# Substitutions in a minibinder against a Fluviicola T9SS sorting domain protein

The target is a T9SS type A sorting domain-containing protein from Fluviicola sp., possibly just one domain of it.

Target sequence: LTIVTTPVAGITSLDAITLQATGTGTYQWINCSGQVIAGETNASFTATSNGSYAVIVTNGSCSDTSNCVVIDQVGLDENKTSFEVTLTPNPTQDYVTVTFTGTNEASIVIYDAKGKIVMTVDHAQTGEVLSVEAFERGVYLVNILTTSGNHTQRLVKQ

Starting binder: SPYEFDLFEFFKNRLEEAKEEEGSPIEKLRNFFSKHFGVSERTEKLFELLEKKDISDEQFAEVMKELIKDLLGDEEPTEEQIKRIRELLKSQ

The two are predicted to dock like this:
Amino acid sequence: LTIVTTPVAGITSLDAITLQATGTGTYQWINCSGQVIAGETNASFTATSNGSYAVIVTNGSCSDTSNCVVIDQVGLDENKTSFEVTLTPNPTQDYVTVTFTGTNEASIVIYDAKGKIVMTVDHAQTGEVLSVEAFERGVYLVNILTTSGNHTQRLVKQ
Amino acid sequence: SPYEFDLFEFFKNRLEEAKEEEGSPIEKLRNFFSKHFGVSERTEKLFELLEKKDISDEQFAEVMKELIKDLLGDEEPTEEQIKRIRELLKSQ
Repeated sequence: LTIVTTPVAGITSLDAITLQATGTGTYQWINCSGQVIAGETNASFTATSNGSYAVIVTNGSCSDTSNCVVIDQVGLDENKTSFEVTLTPNPTQDYVTVTFTGTNEASIVIYDAKGKIVMTVDHAQTGEVLSVEAFERGVYLVNILTTSGNHTQRLVKQ
Repeated sequence: SPYEFDLFEFFKNRLEEAKEEEGSPIEKLRNFFSKHFGVSERTEKLFELLEKKDISDEQFAEVMKELIKDLLGDEEPTEEQIKRIRELLKSQ
């Protein structure tokens, strides 16, 4: 005999338009006028229109509905400087060119698959060519940090 | 496989480097990623959710999956990896 506990439904905002359900069970997102939002059954929900939203959490025959959360920032353009990073080639065998926009220099740190640092480059310019010939085959994490922001990219060494 | 991250060792190595720092294991990870990677408002919220004392196993797993995606890109951790990471965090 299994005792079904009543779920406690909650919501945490992940960002301006994305909500995370809390509570044990299955999820169904609704607007706060009570209408089911078809297909929205994941633990996270990204709103496509402004409104008030809640989540129904169901555990067996028991359910709970969260309080409402207002989302009012759908469709706001963020005027952020585009910061793009490209690693070429990827996969690579011996070298990789790091290309980035939005700044004139960056710090680059490369980690191996276990999180150990295998290369650090200070004051790299876009188009910096890095020798990875001595790297063991595998996956690496390349962090590019600038005053405008940072990016993390996977690099595959063959 | 050399083409897969060892997520347990990744987090373990970050925590060992931070063992002399004060704070919870989650605070230490947050500090590392903030210093070296920068973190978005979304990622900061994910760290906050992991700090909650009454977080369930299911919620921990969902938040950790999102956090790893934010920090390490397209990495999708297995449930076993997440379980090992939770045990690592508790052992600190």

All structures and binding effects here are computed estimates, and none has been tested experimentally.

## P2L and L72M

Do P2L and L72M weaken or strengthen the binder's grip? They are predicted to weaken it. In the starting binder, loop residue P2 makes a backbone hydrogen bond with target V139, and L72 in helix 4 rests against target L141. The variant cannot be placed reliably. Both replacements are more flexible, which may unsettle these contacts.

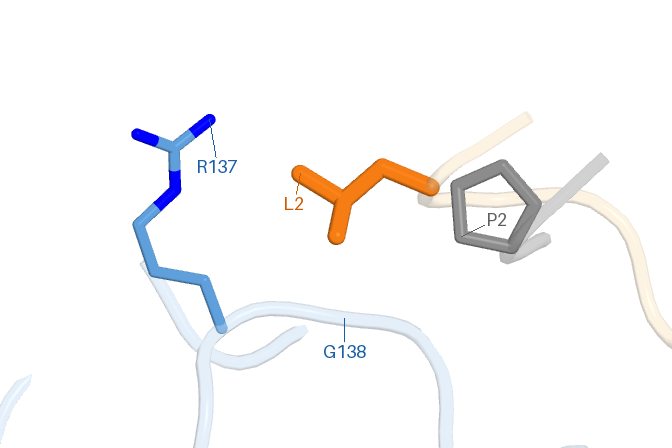
P2L near target R137 and G138, with the old side chain gray, the new one orange and target residues blue. Dashes in these pictures mark polar contacts in a single prediction; the discussion ignores those that don't recur across predictions.

## E4K and F5R

What do E4K and F5R mean for binding? Predicted binding is sharply reduced, with no dependable pose. In the opening loop, E4 only grazes the target, while F5 nestles among target A113, V139, Y140, L141 and R154. Arginine probably suits that largely nonpolar patch poorly, especially beside another arginine, though E4K may contribute.

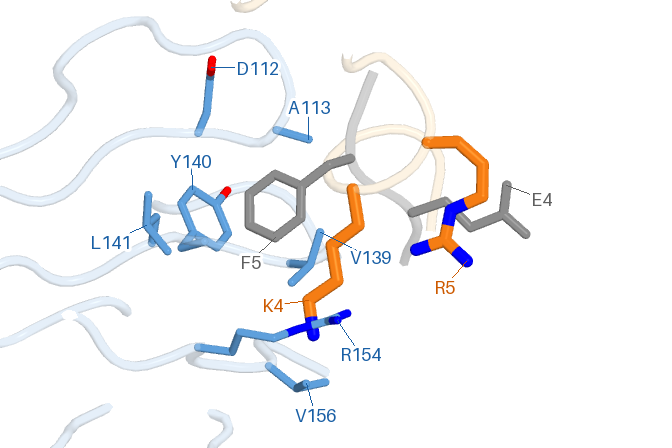
F5R and E4K laid onto the earlier pose, near target A113, V139, L141 and R154.

## E4S and E44I

Do E4S and E44I affect binding? They seem to: modeled binding improves greatly. Position 4 still just brushes target A113 and V139, position 44 in helix 3 has no lasting contact before or after, and binder L46 leaves target L14. The contacts do not explain the gain. This design becomes the parent sequence, the best so far, on which further substitutions are made.

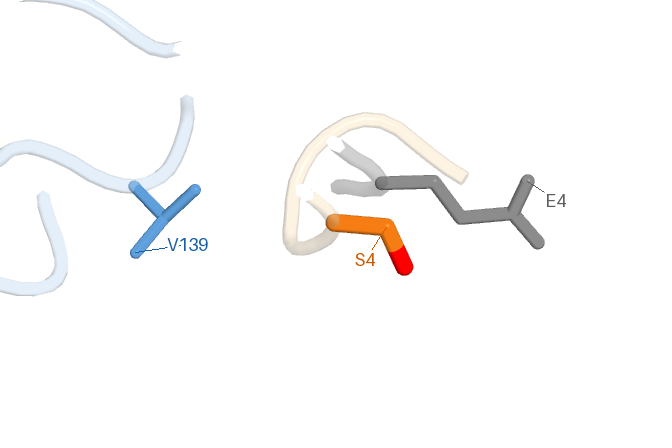
E4S near target V139, with the old binder laid onto the new pose.

## Y3D and R42K

Could Y3D and R42K cost the binder some grip? Yes, the predicted grip loosens severely, and the pose is uncertain. The parent's Y3 lies against target G138 and V156, with a backbone hydrogen bond to R154, while R42 in helix 3 leans on target T48. A short, charged aspartate is probably a poor stand-in for the ring, but the two effects cannot be separated.

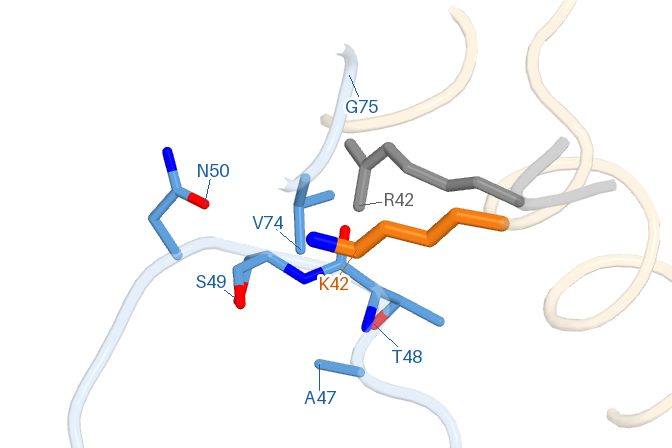
R42K laid onto the earlier pose, near target T48, S49 and N50.

## F32W and K52I

Is binding up, down or flat after F32W and K52I? Far down, in the model. Tryptophan in helix 2 meets target Y111 just as phenylalanine did, and loop position 52 gives up a glancing contact with target A38. Some contacts appear elsewhere, but binder F37 loses target T152. The larger ring may disturb its neighbors, though the cause is unclear.

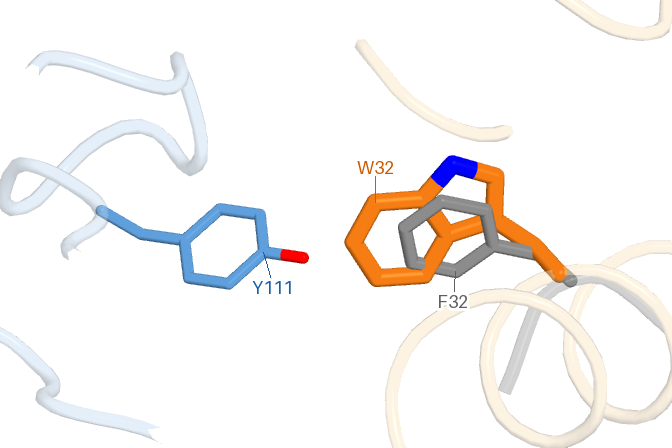
F32W beside target Y111, with the old binder laid onto the new pose.

## S4E, I26L and R30M

With only S4E, I26L and R30M changed, would binding stay the same? No, it is expected to decrease. Position 4 remains at the fringe, and helix 2 positions 26 and 30 hold no steady target contact either way. Binder R42 and L46 actually gain contacts, so the interface offers no explanation.

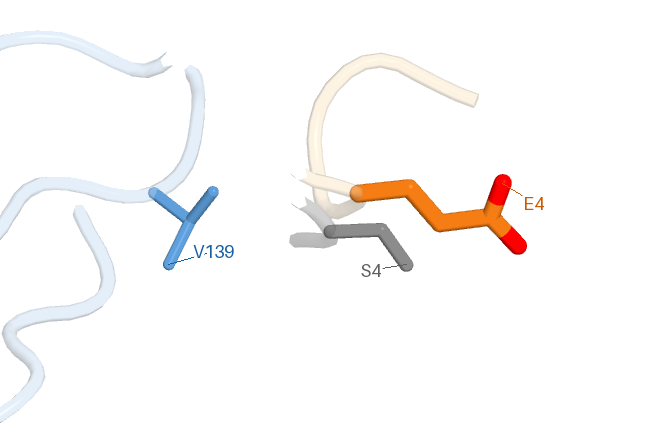
S4E near target V139, with the old binder laid onto the new pose.

## L7Y, K52G and D70E

Do L7Y, K52G and D70E strengthen or weaken the grip? The prediction is that they weaken it. Y7 in helix 1 makes a hydrogen bond with target R154 that leucine could not, while G52 and E70 in helix 4 have no stable contact. The pose shifts: binder F10 gains target Y111, but binder F5 loses target V139 and Y140. A new hydrogen bond does not guarantee a better design.

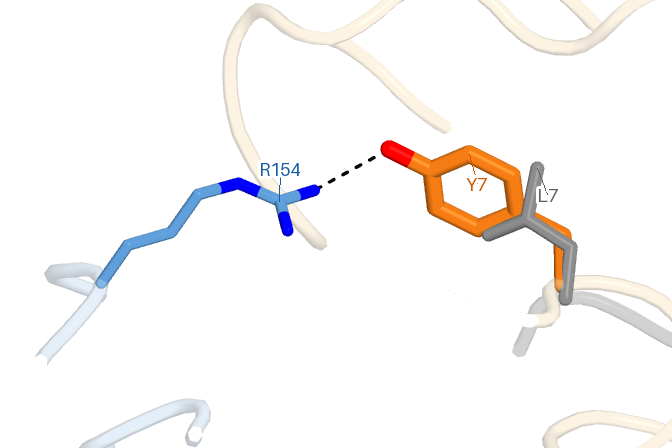
L7Y beside target R154, with the old binder laid onto the new pose.

## S4E and L7Y

What is the consequence of pairing S4E with L7Y? Predicted binding is enhanced, and this becomes the parent sequence. Y7 again bonds to target R154, with a similar shift in pose, and binder Q59 reaches the backbone of target A21. Since E4 remains peripheral, tyrosine's long polar reach is the likelier benefit. Serine 4 is evidently dispensable, hinting that E44I mattered in the earlier gain.

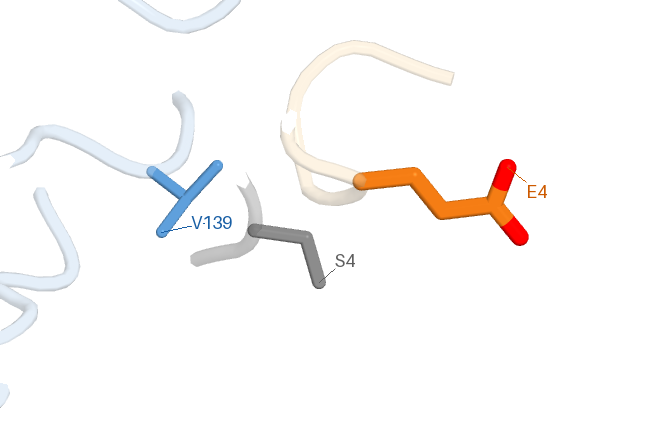
S4E near target V139, with the old binder laid onto the new pose.

## K52G and D70E

Do K52G and D70E affect this parent's binding? Apparently so: computed binding weakens. Neither position engages the target before or after, yet binder K45 and Q59 lose hydrogen bonds to the backbone of target S13 and A21. Glycine may make its loop too mobile. This pair could also explain why the first Y7 design fell short.

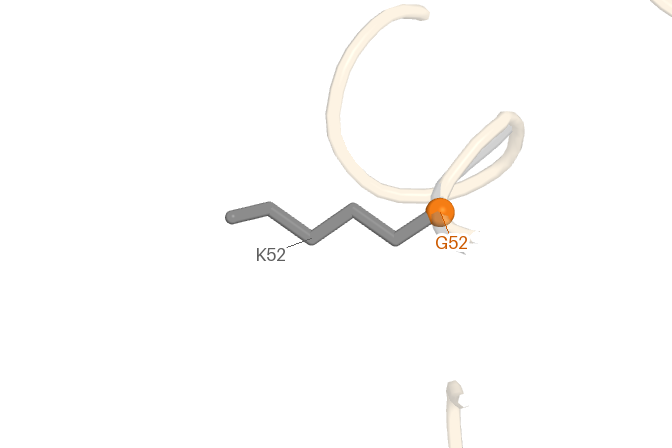
K52G, with the old binder laid onto the new pose and no target residue close enough to draw.

## P2F, F5L and E66L

Might P2F, F5L and E66L cost some grip? Yes, the modeled grip loosens greatly. F2 loses the backbone bond to target V139. L5 still touches target A113, L141 and R154 and adds V139, but offers no aromatic face. In helix 4, L66 cannot keep glutamate's hydrogen bond to target S44. The lost bonds plausibly outweigh the new packing.

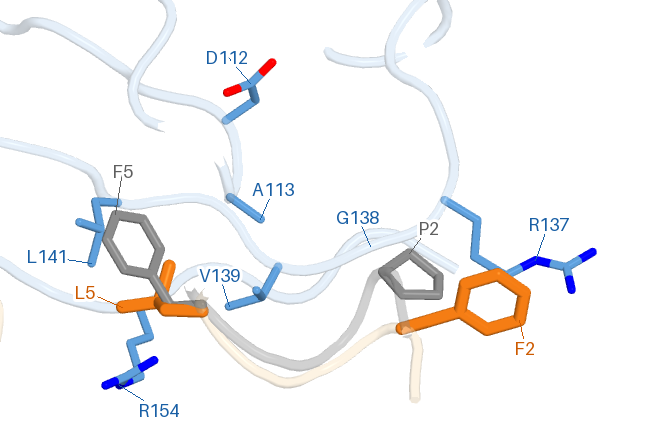
F5L and P2F near target A113, V139, L141 and R154.

## N13D and S56I

Up, down or flat: where does binding go with N13D and S56I? Down, by prediction. In helix 1, D13 trades asparagine's hydrogen bond to the backbone of target K114 for a salt bridge with target K116. Loop residue I56 newly touches target T24, while binder Q59 and L72 lose hydrogen bonds. An exposed salt bridge may be poor compensation for asparagine's hydrogen-bond donor.

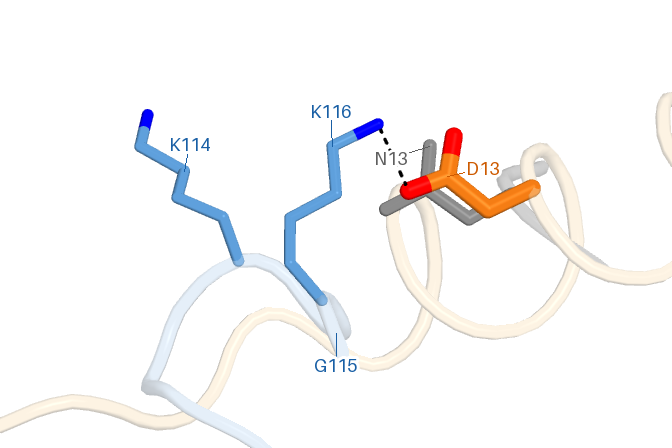
N13D beside target K114, G115 and K116.

## F10Y, F37L and L71M

If F10Y, F37L and L71M were the only differences, would binding hold steady? No, it is predicted to fall. Y10 keeps its contacts with target Y111 and G115, and M71 keeps a backbone bond to target T152. In helix 2, however, F37 sat against target Y111 and N143, whereas L37 only skims the surface, and neighboring binder H36 loses its bond to N143. The smaller side chain is the likeliest cause.

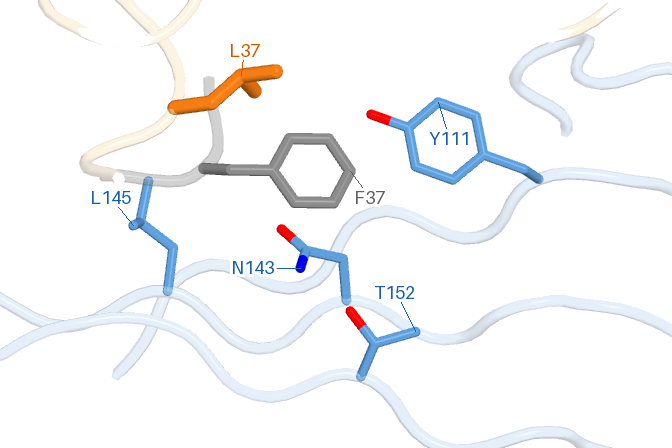
F37L near target Y111, N143, L145 and T152.

## Y3E and E9D

Is the grip weaker or stronger with Y3E and E9D? Much weaker, in the model. D9 in helix 1 still touches target K114. E3, though, abandons tyrosine's place against target R137, G138 and V156, and binder P2 loses its backbone bond to target V139. As with Y3D, an acid seems unable to replace the broad ring.

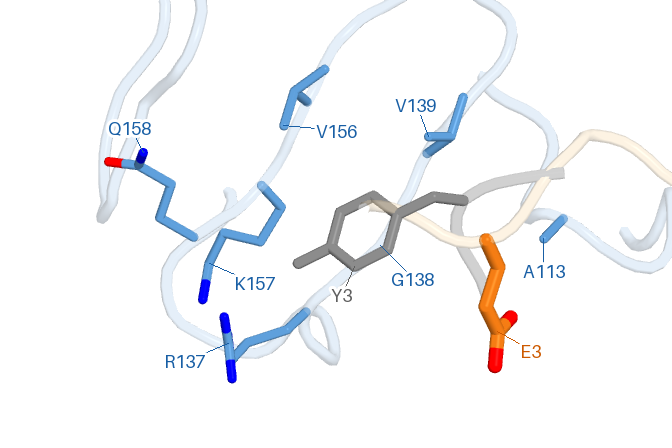
Y3E near target R137, G138, V139 and V156.

## I26L, T43V and D70E

What follows for binding from I26L, T43V and D70E? Computed binding is enhanced, making this the parent sequence. None of these helical positions steadily contacts the target, before or after. Binder R14 gains target Y111, while binder K45 and Q59 lose hydrogen bonds. The benefit may lie within the binder's fold, but the contacts cannot show that. I26L and D70E also appeared in poorer designs, so their company matters.

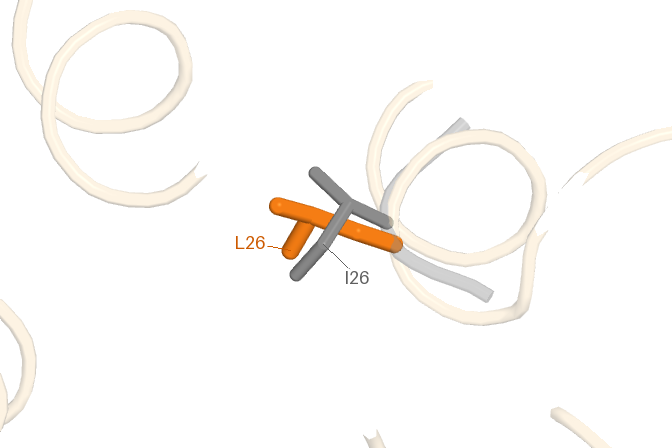
I26L, with no target residue close enough to draw.

## P2H and L49V

Do P2H and L49V alter binding? They appear to: predicted binding weakens sharply. V49 in helix 3 keeps leucine's contact with target Q20, but H2 loses the backbone bond to target V139. The pose shifts, separating binder Y3 from target V156 and binder Y7 from target R154. Proline's rigidity may be what aligns this loop.

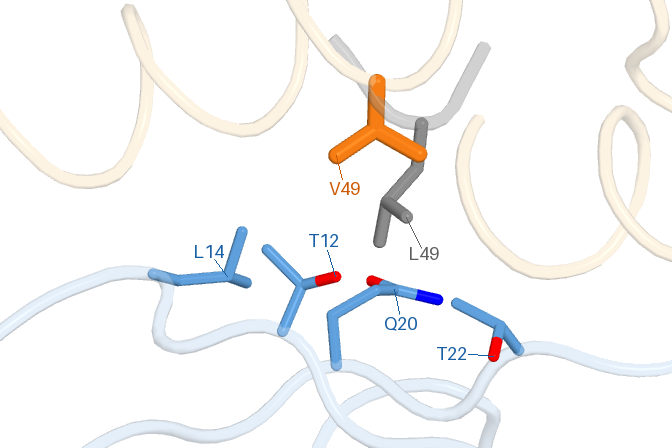
L49V near target T12, L14, Q20 and T22.

## What this target wants

The best design carries L7Y, I26L, T43V, E44I and D70E. It is predicted to bind far better than the starting binder, with a confidently modeled interface.

Final binder: SPYEFDYFEFFKNRLEEAKEEEGSPLEKLRNFFSKHFGVSERVIKLFELLEKKDISDEQFAEVMKELIKELLGDEEPTEEQIKRIRELLKSQ

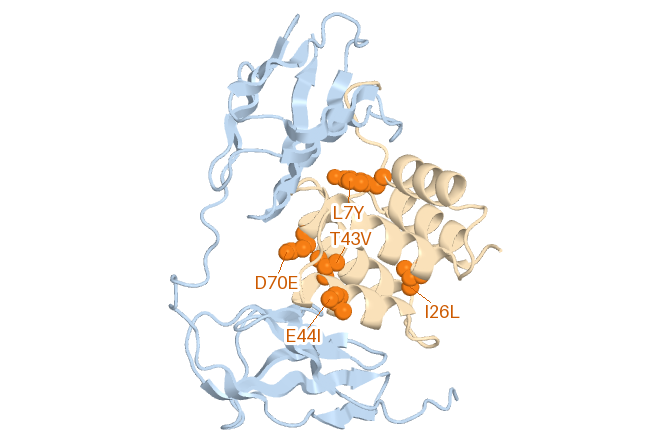
The final complex, with the target pale blue, the binder pale orange and side chains that differ from the start as orange spheres.

The predictions favor an opening loop with proline at 2, bonded to target V139, and aromatic rings at 3 and 5, covering target G138, V156, A113 and L141. They favor tyrosine at 7 to reach target R154, asparagine at 13 for the backbone of target K114, and phenylalanines at 10 and 37 against target Y111. Binder R42 and E75 add salt bridges to target D15 and R154, while binder L46, L49 and L72 supply nonpolar contact with target L14, Q20 and L141.

They disfavor replacing P2, placing charges at 3 or 5, shrinking the rings at 5 or 37, enlarging F32 and replacing K52. Every substitution came with others, so these preferences are inferences. Positions away from the interface also deserve attention, since four of the five retained substitutions make no steady contact with the target.